The target is the Arm DNA-binding domain-containing protein from Bacteria.

Target sequence: MAVGGKLTALRVSKLEEPGRYGDGGGLWLQVRGPDHKSWLLRFRWQGRQRQLGLGPVGLGPVGLVSLAEAREAAFAARRLVHRGIDPIAAKNLNAK

Starting binder sequence: MSLSLDEALRVLLDHMRRVRRLMRADFRAKGVDERTGDRAYRLLFRALNRGVSERTARRRARRYGRAGAVAFEHAYAYRSRDPDADDD

Co-folded model of the target and the binder:
């Protein structure tokens, strides 16, 4: 993802101050605290800004969504938006 | 990397399946009941996606004990909504 890449894995692991930290291309790290970090993709759909949650960075000892995985998912979702497909709808089909 | 439409759909859906597996692993790691956690997750995820506030959803999570608290963090991380214009 040539446009993204402002974040690094090290910075993601070290960020503790609440806020939203952009990687570019609409990918954001949302920090609510040191153990409450998650990925989100912001995109425009039918004249509105929408937000797709991509999952937690980490929740204690259990595995996490890495920066690389978040970028890959965000790229795929942006591809769907470009093709006129709502990635939130696609995500909800799999939620069953 | 250039993705076809079918590949993009597959990548996103595979990501969602992986994340669901991570949630269940997190329930196990934290010693909470997976069935209760899954139920709480579904209800909280739906509420958050319909615009229920974080505060209200967290309050509702208390009905499920610690499993609800864990489920809430996952549901919040996966919420999809139309944020207000003040998300700059």
């Amino acid at each position: 993802m040539a446009v993204g890449g402002k974040l690094t894995a090290l910075r993601v692991s070290k960020l503790e101050e609440p806020g939203r930290y952009g990687d570019g291309g609409g990918l954001w790290l949302q920090v609510r605290g040191p153990d409450h970090k998650s990925w989100l993709l912001r995109f425009r759909w039918q004249g509105r800004q929408r937000q797709l949650g991509l999952g937690p960075v980490g929740l204690g000892p259990v595995g996490l969504v890495s920066l690389a995985e978040a970028r890959e998912a965000a790229f795929a979702a942006r591809r769907l938006v470009h093709r006129g497909i709502d990635p939130i709808a696609a995500k909800n089909l799999n939620a069953k | 990397m250039s993705l076809s439409l079918d590949e993009a759909l597959r990548v996103l859906l595979d990501h969602m399946r992986r994340v669901r597996r991570l949630m269940r692993a997190d329930f196990r790691a934290k010693g909470v009941d997976e069935r209760t956690g899954d139920r709480a997750y579904r209800l909280l995820f739906r509420a958050l996606n319909r615009g229920v506030s974080e505060r209200t959803a967290r309050r509702r999570a208390r009905r499920y004990g610690r499993a609800g608290a864990v489920a809430f963090e996952h549901a919040y991380a996966y919420r999809s909504r139309d944020p207000d214009a003040d998300d700059d």

Nothing here has been tested in the lab: all structures and all effects on binding are a model's predictions.

## Round 1: positions 4 and 54

Q: What does Ser4Ala+Glu54Asp, in the binder's opening loop and helix 3, do?

A: The pair ranks about the same, so the starting design remains the current lead. Ala4 only grazes target Arg79 and Arg83. The shorter Asp54 loses the salt bridge to target Arg32, which suggests that this bridge is dispensable.

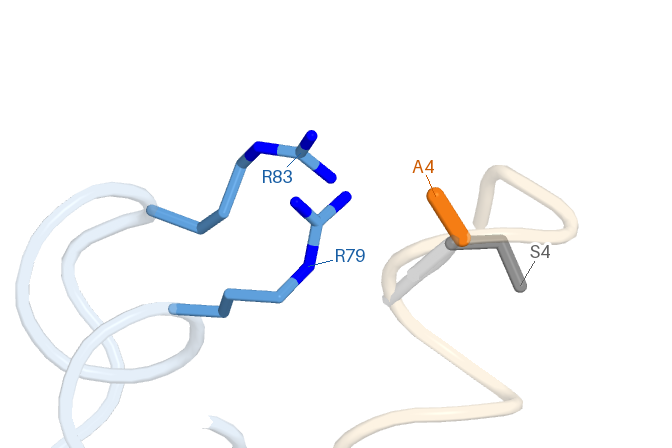
Ser4Ala is shown with the old side chain in gray, the new one in orange, and target Arg79 and Arg83 in blue. Each close-up shows one of several predicted models, with close polar atoms joined by dashes; the text counts only contacts that most of the models share.

## Round 2: position 76

Q: How does Tyr76Arg fare in helix 4?

A: It is predicted to be tolerated, but is not kept. Arginine lies against target Arg32 as tyrosine did, now bringing like charges together, and binder Glu73 loses its salt bridge to that residue without evident cost.

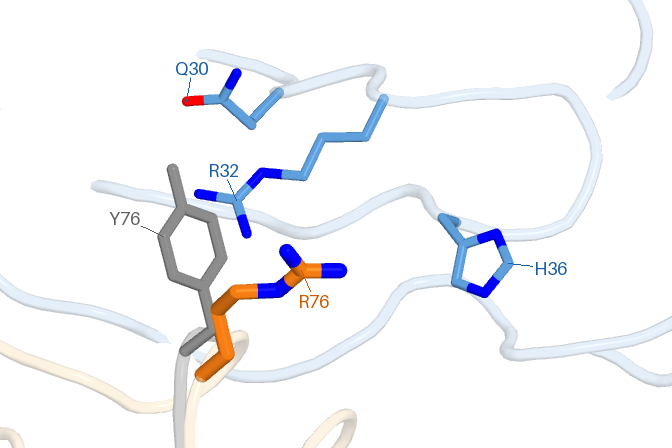
Tyr76Arg appears beside target Gln30, Arg32 and His36.

## Round 3: positions 15 and 81

Q: What follows from His15Arg+Arg81Lys, in helix 1 and the tail loop?

A: The design ranks far lower and is dropped. Arg15 gains a salt bridge with target Glu69 but gives up histidine's hydrogen bond to the backbone of target Leu54. Binder Ala77 also loses its backbone bond to target Gly55. Lys81 preserves the backbone pairing with target Gln51, so position 15 is the likelier cause, though it is not changed alone.

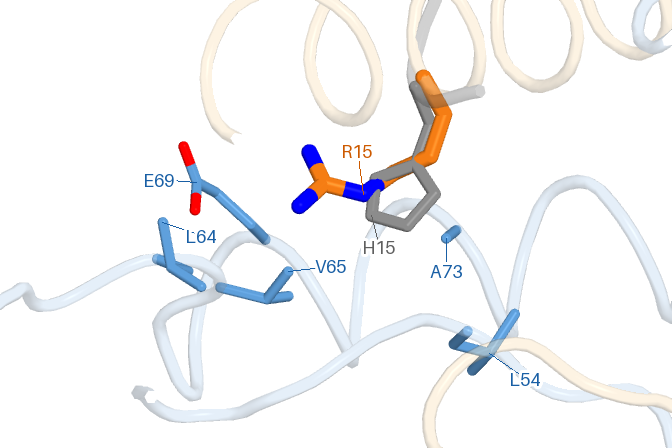
His15Arg is drawn among target Leu54, Leu64, Val65, Glu69 and Ala73.

## Round 4: positions 12 and 83

Q: Where does Leu12Phe+Pro83Glu, in helix 1 and the tail, leave the design?

A: It is predicted to bind more tightly and becomes the current lead. Leu12 rested on target Pro87, while the larger Phe12 also reaches target Leu52, Ala77, Leu80 and Lys91, apparently filling a mostly hydrophobic pocket.

Glu83 forms a salt bridge with target Arg42 and a hydrogen bond with target Gln51. It also pairs with the backbone of target Gln49, perhaps using the amide hydrogen that proline lacks. Either substitution, or both, could account for the gain.

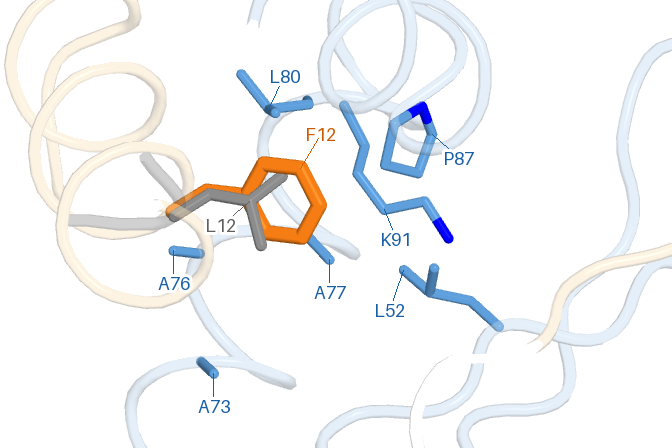
Leu12Phe is shown with target residues including Leu52, Ala77, Leu80, Pro87 and Lys91.

## Round 5: positions 8 and 9

Q: What is the effect of Ala8Met+Leu9Arg in helix 1?

A: The pair comes out behind in the prediction and is discarded. Met8 reaches target Phe75 but leaves Leu80, and binder Leu3 loses its hold on target Phe75 and Ala76. Arg9 merely brushes target Leu80, where leucine sat firmly. Crowding at position 8 and lost packing at position 9 are both plausible causes.

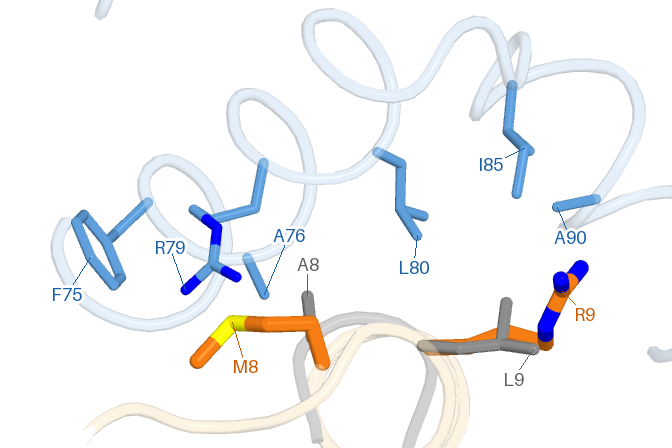
Ala8Met+Leu9Arg appears with target Phe75, Ala76, Arg79, Leu80, Ile85 and Ala90.

## Round 6: position 77

Q: How does the design respond to Ala77Asp in helix 4?

A: It ranks level with the current lead, and alanine stays. Asp77 trades backbone hydrogen bonds with target Leu54 and Gly55 for a salt bridge to target Arg32 and contact with Ser38. The gains and losses may cancel.

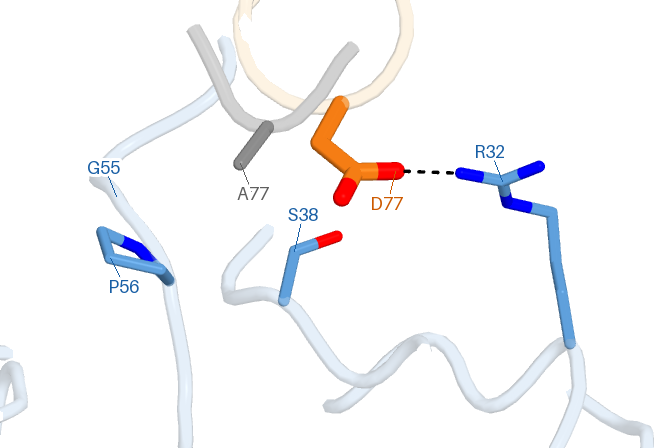
Ala77Asp is shown near target Arg32, Ser38, Gly55 and Pro56.

## Round 7: positions 3 and 45

Q: What comes of Leu3Ile+Phe45Asp, in the opening loop and helix 2?

A: The pair is predicted to be tolerated and is not carried forward. Ile3 loses target Ala76 but keeps both the contact with target Phe75 and its backbone hydrogen bond to target Arg79. Phe45 only skims target Lys91 in the current lead, so little seems lost when Asp45 finds no lasting partner.

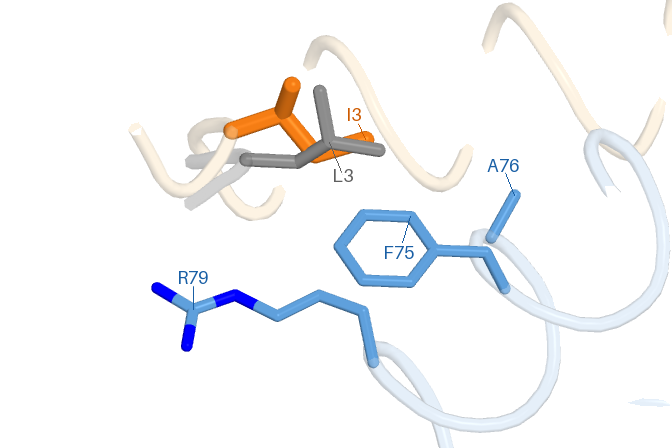
Leu3Ile is drawn beside target Phe75, Ala76 and Arg79.

## Round 8: position 8

Q: What does Ala8Glu do on its own in helix 1?

A: The variant is predicted to bind more weakly, so Ala8 remains. Glu8 forms salt bridges with target Arg79 and Arg83 but abandons target Ala76 and Leu80. As with methionine here, binder Leu3 comes away from target Phe75 and Ala76. A small side chain probably allows close packing that the new charge pairs cannot replace.

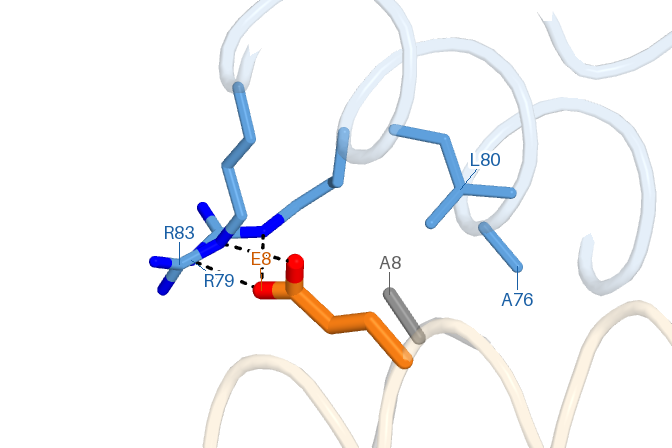
Ala8Glu appears among target Ala76, Arg79, Leu80 and Arg83.

## Round 9: position 78

Q: How does Tyr78Met, at the end of helix 4, compare?

A: It comes out ahead in the prediction and joins the current lead. Met78 keeps tyrosine's contacts with target Leu54 and Gly55 and its backbone hydrogen bond to target Lys91, while letting go of target Pro56. Binder Ser80 gains a hydrogen bond to the backbone of target Gly53, and binder His74 meets target Leu59 again. Some other hydrogen bonds disappear, but the slimmer, flexible side chain may help this stretch settle.

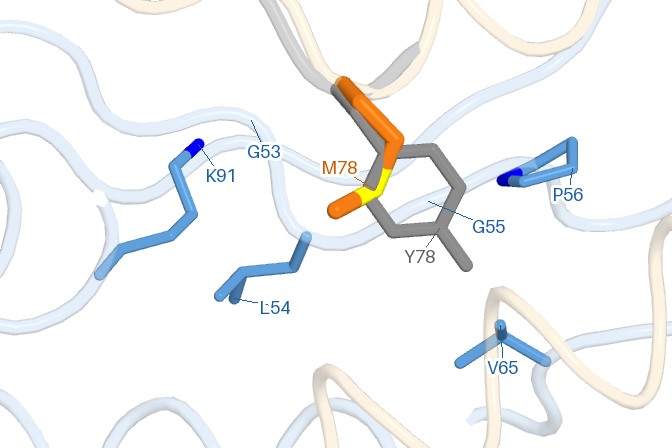
Tyr78Met is shown with target Gly53, Leu54, Gly55, Pro56, Val65 and Lys91.

## Round 10: positions 8 and 77

Q: What happens with Ala8Tyr+Ala77Gln, in helices 1 and 4?

A: The design ranks lower and is set aside. Tyr8 lies on target Phe75 and Ala76, and binder Leu3 again loses both, which fits crowding by a larger residue. Gln77 reaches target Ser38 but forfeits the backbone bond to target Gly55. Since Ala77Asp lost that bond without penalty, suspicion falls mainly on Tyr8.

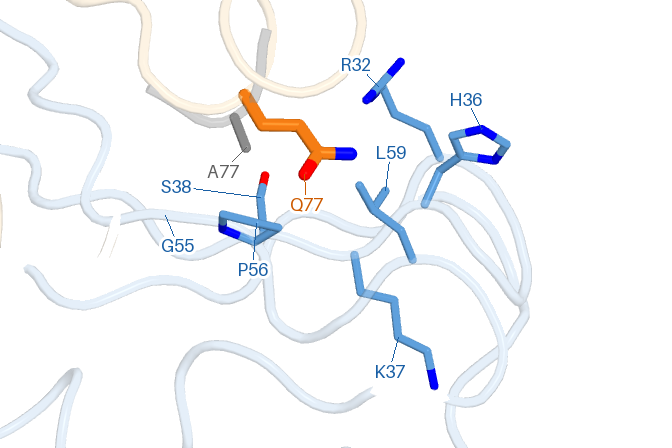
Ala77Gln is drawn with target residues including Arg32, Ser38, Gly55 and Pro56.

## Round 11: positions 78 and 82

Q: How does Met78Pro+Asp82Leu, in helix 4 and the tail, turn out?

A: It is predicted to be damaging and is not adopted. The binder shifts on the target, with Pro78 moving from target Leu54, Gly55 and Lys91 to Pro18. Leu82 cannot form aspartate's salt bridges with target Arg48 and Arg50. Proline's constrained backbone, the missing charge, or both could drive the move.

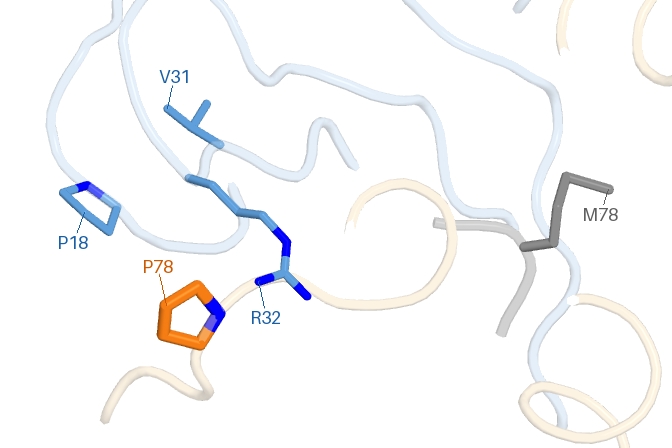
Met78Pro appears near target Pro18, Val31 and Arg32, with the old binder overlaid on the new pose.

## Round 12: position 81

Q: What does Arg81Tyr do in the tail?

A: The ranking is essentially unchanged, and Arg81 stays. Tyr81 keeps the backbone pairing with target Gln51 and adds packing and a hydrogen bond to it. Arginine, lysine and tyrosine all support that pairing, which may matter more than the side chain.

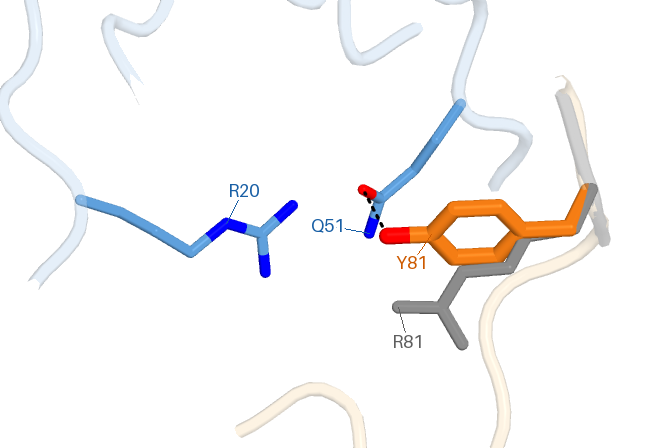
Arg81Tyr is shown beside target Arg20 and Gln51.

## Round 13: position 79

Q: And Arg79Tyr, at the start of the binder's tail?

A: This comes out even in the prediction and is not retained. Either residue meets target Gly53 backbone to backbone, a bond that the side chain takes no direct part in.

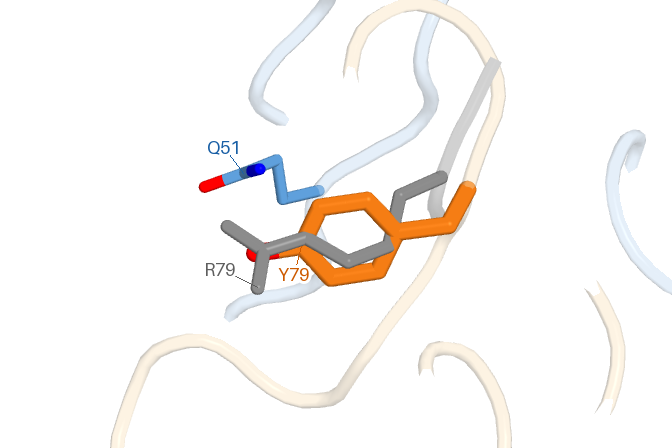
Arg79Tyr is drawn with target Gln51.

## Round 14: positions 9 and 79

Q: Where does Leu9Lys+Arg79Ala, in helix 1 and the tail, rank?

A: It ranks alongside the current lead, which stands. Lys9 still leans on target Leu80, presumably through its hydrocarbon stem. Even the small Ala79 maintains the bond to target Gly53, supporting a backbone role for this position.

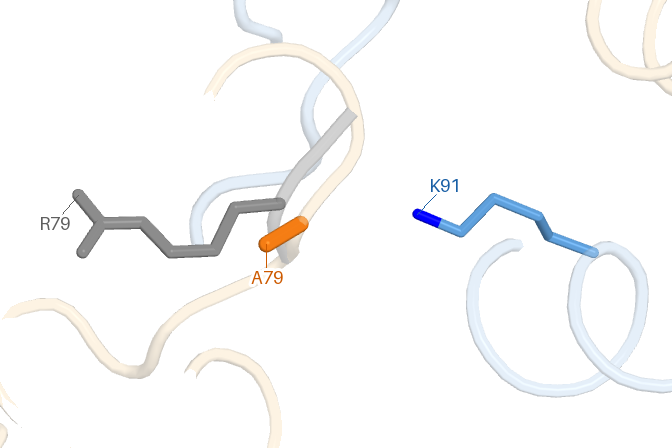
Arg79Ala appears with target Lys91.

## Round 15: position 85

Q: What is the result of Ala85Glu, farther along the tail?

A: It is predicted to be neutral and is left out. Neither residue stays in contact with the target, so the added charge seems to have no partner.

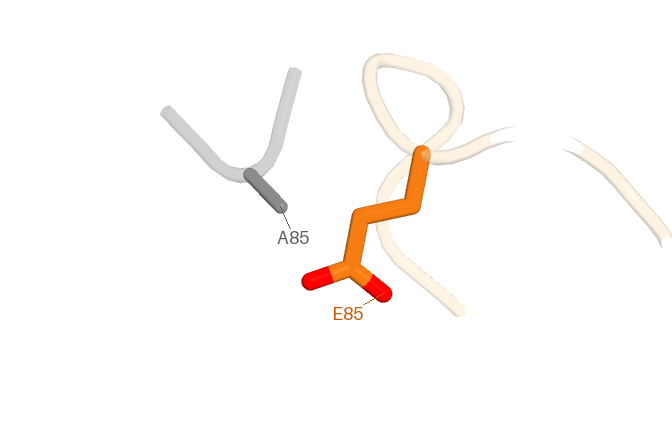
Ala85Glu is shown with the old binder overlaid on the new pose and no target residue near enough to draw.

## Round 16: position 13

Q: How does Leu13Ala affect the design in helix 1?

A: It is predicted to be tolerated, though Leu13 is retained. Leucine's contact with target Asn94 dwindles to a light touch, which suggests it contributes little.

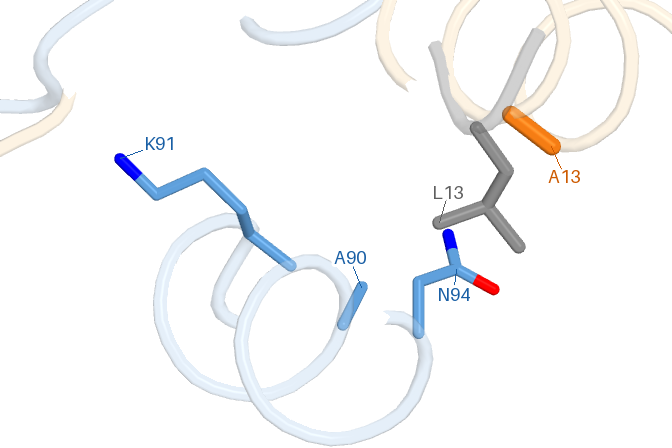
Leu13Ala is drawn near target Ala90, Lys91 and Asn94.

## Round 17: positions 76 and 80

Q: What follows from Tyr76Val+Ser80Asp, in helix 4 and the tail?

A: The pair is predicted to be advantageous, and both enter the current lead. Asp80 keeps serine's hydrogen bond to the backbone of target Gly53, replaces the hydrogen bond to target Lys91 with a salt bridge, and extends its packing from target Ile88 to Leu52 and Lys91. Val76 rests on target Arg32 as tyrosine did. The new charge pair is an appealing explanation, but neither substitution is tested alone.

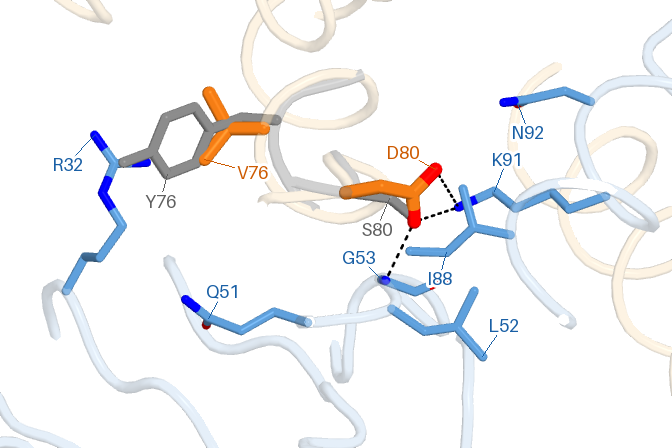
Tyr76Val+Ser80Asp appears with target residues including Arg32, Leu52, Gly53, Ile88 and Lys91.

## Round 18: positions 78 and 80

Q: What does Met78Lys+Asp80His do where helix 4 meets the tail?

A: It comes out far behind in the prediction and is rejected. The binder changes position, and Lys78 has no stable contact. His80 hydrogen-bonds to target Arg32, away from target Gly53 and Lys91, which held aspartate. Adding a positive charge and removing a negative one near that lysine probably disfavors the earlier arrangement, though the two effects cannot be separated.

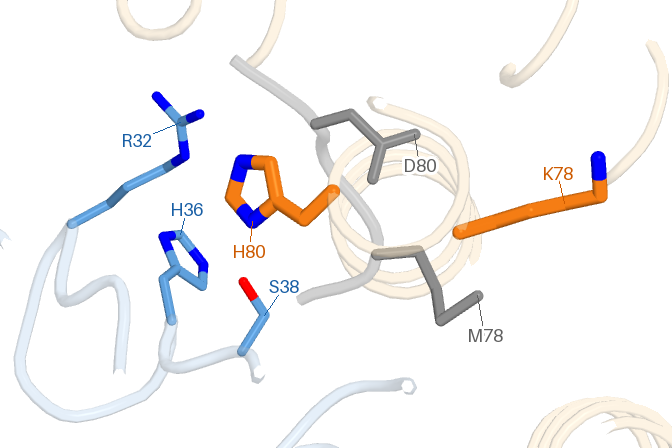
Met78Lys+Asp80His is shown near target Arg32, His36 and Ser38, with the old binder overlaid on the new pose.

## What this target wants

The best design comes from round 17. It carries Leu12Phe+Tyr76Val+Tyr78Met+Ser80Asp+Pro83Glu and ranks far higher than the start.

Final binder sequence: MSLSLDEALRVFLDHMRRVRRLMRADFRAKGVDERTGDRAYRLLFRALNRGVSERTARRRARRYGRAGAVAFEHAVAMRDRDEDADDD

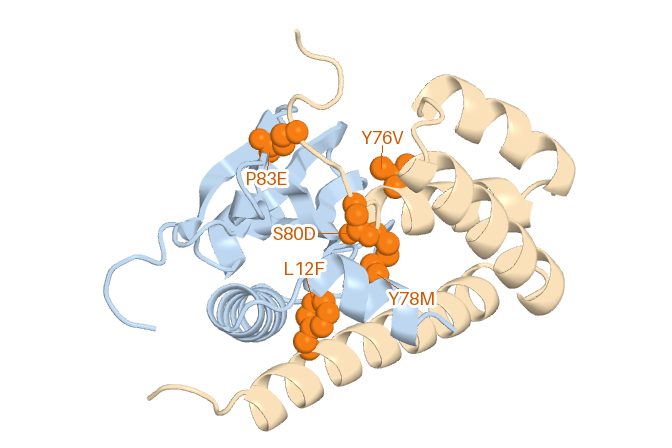
The final complex has the target in pale blue and the binder in pale orange, with side chains that differ from the start as orange spheres.

Along binder helix 1, the predictions favor close hydrophobic packing: a large aromatic residue at position 12, against target Leu52, Leu80 and Pro87, and a small alanine at position 8, which appears to leave room for binder Leu3 on target Phe75 and Ala76. They also favor keeping His15, with its hydrogen bond to the backbone of target Leu54.

At the end of helix 4, methionine is preferred to tyrosine at position 78. Binder residues 77, 79, 81 and 83 pair through their backbones with target Gly55, Gly53, Gln51 and Gln49, and the side chains at 79 and 81 can vary. The favored tail is acidic where it meets positive charges: Asp80 with target Lys91, Asp82 with target Arg48 and Arg50, and Glu83 with target Arg20 and Arg42. The evidence for positions 12, 15, 80, 82 and 83 comes from paired substitutions, so their individual roles are inferred.

The predictions argue against larger residues at position 8 and, less directly, against arginine at 15, proline or lysine at 78, and removing the acids at 80 and 82. An extra salt bridge does not by itself raise a design's rank, especially when it comes at the expense of packing or backbone hydrogen bonds.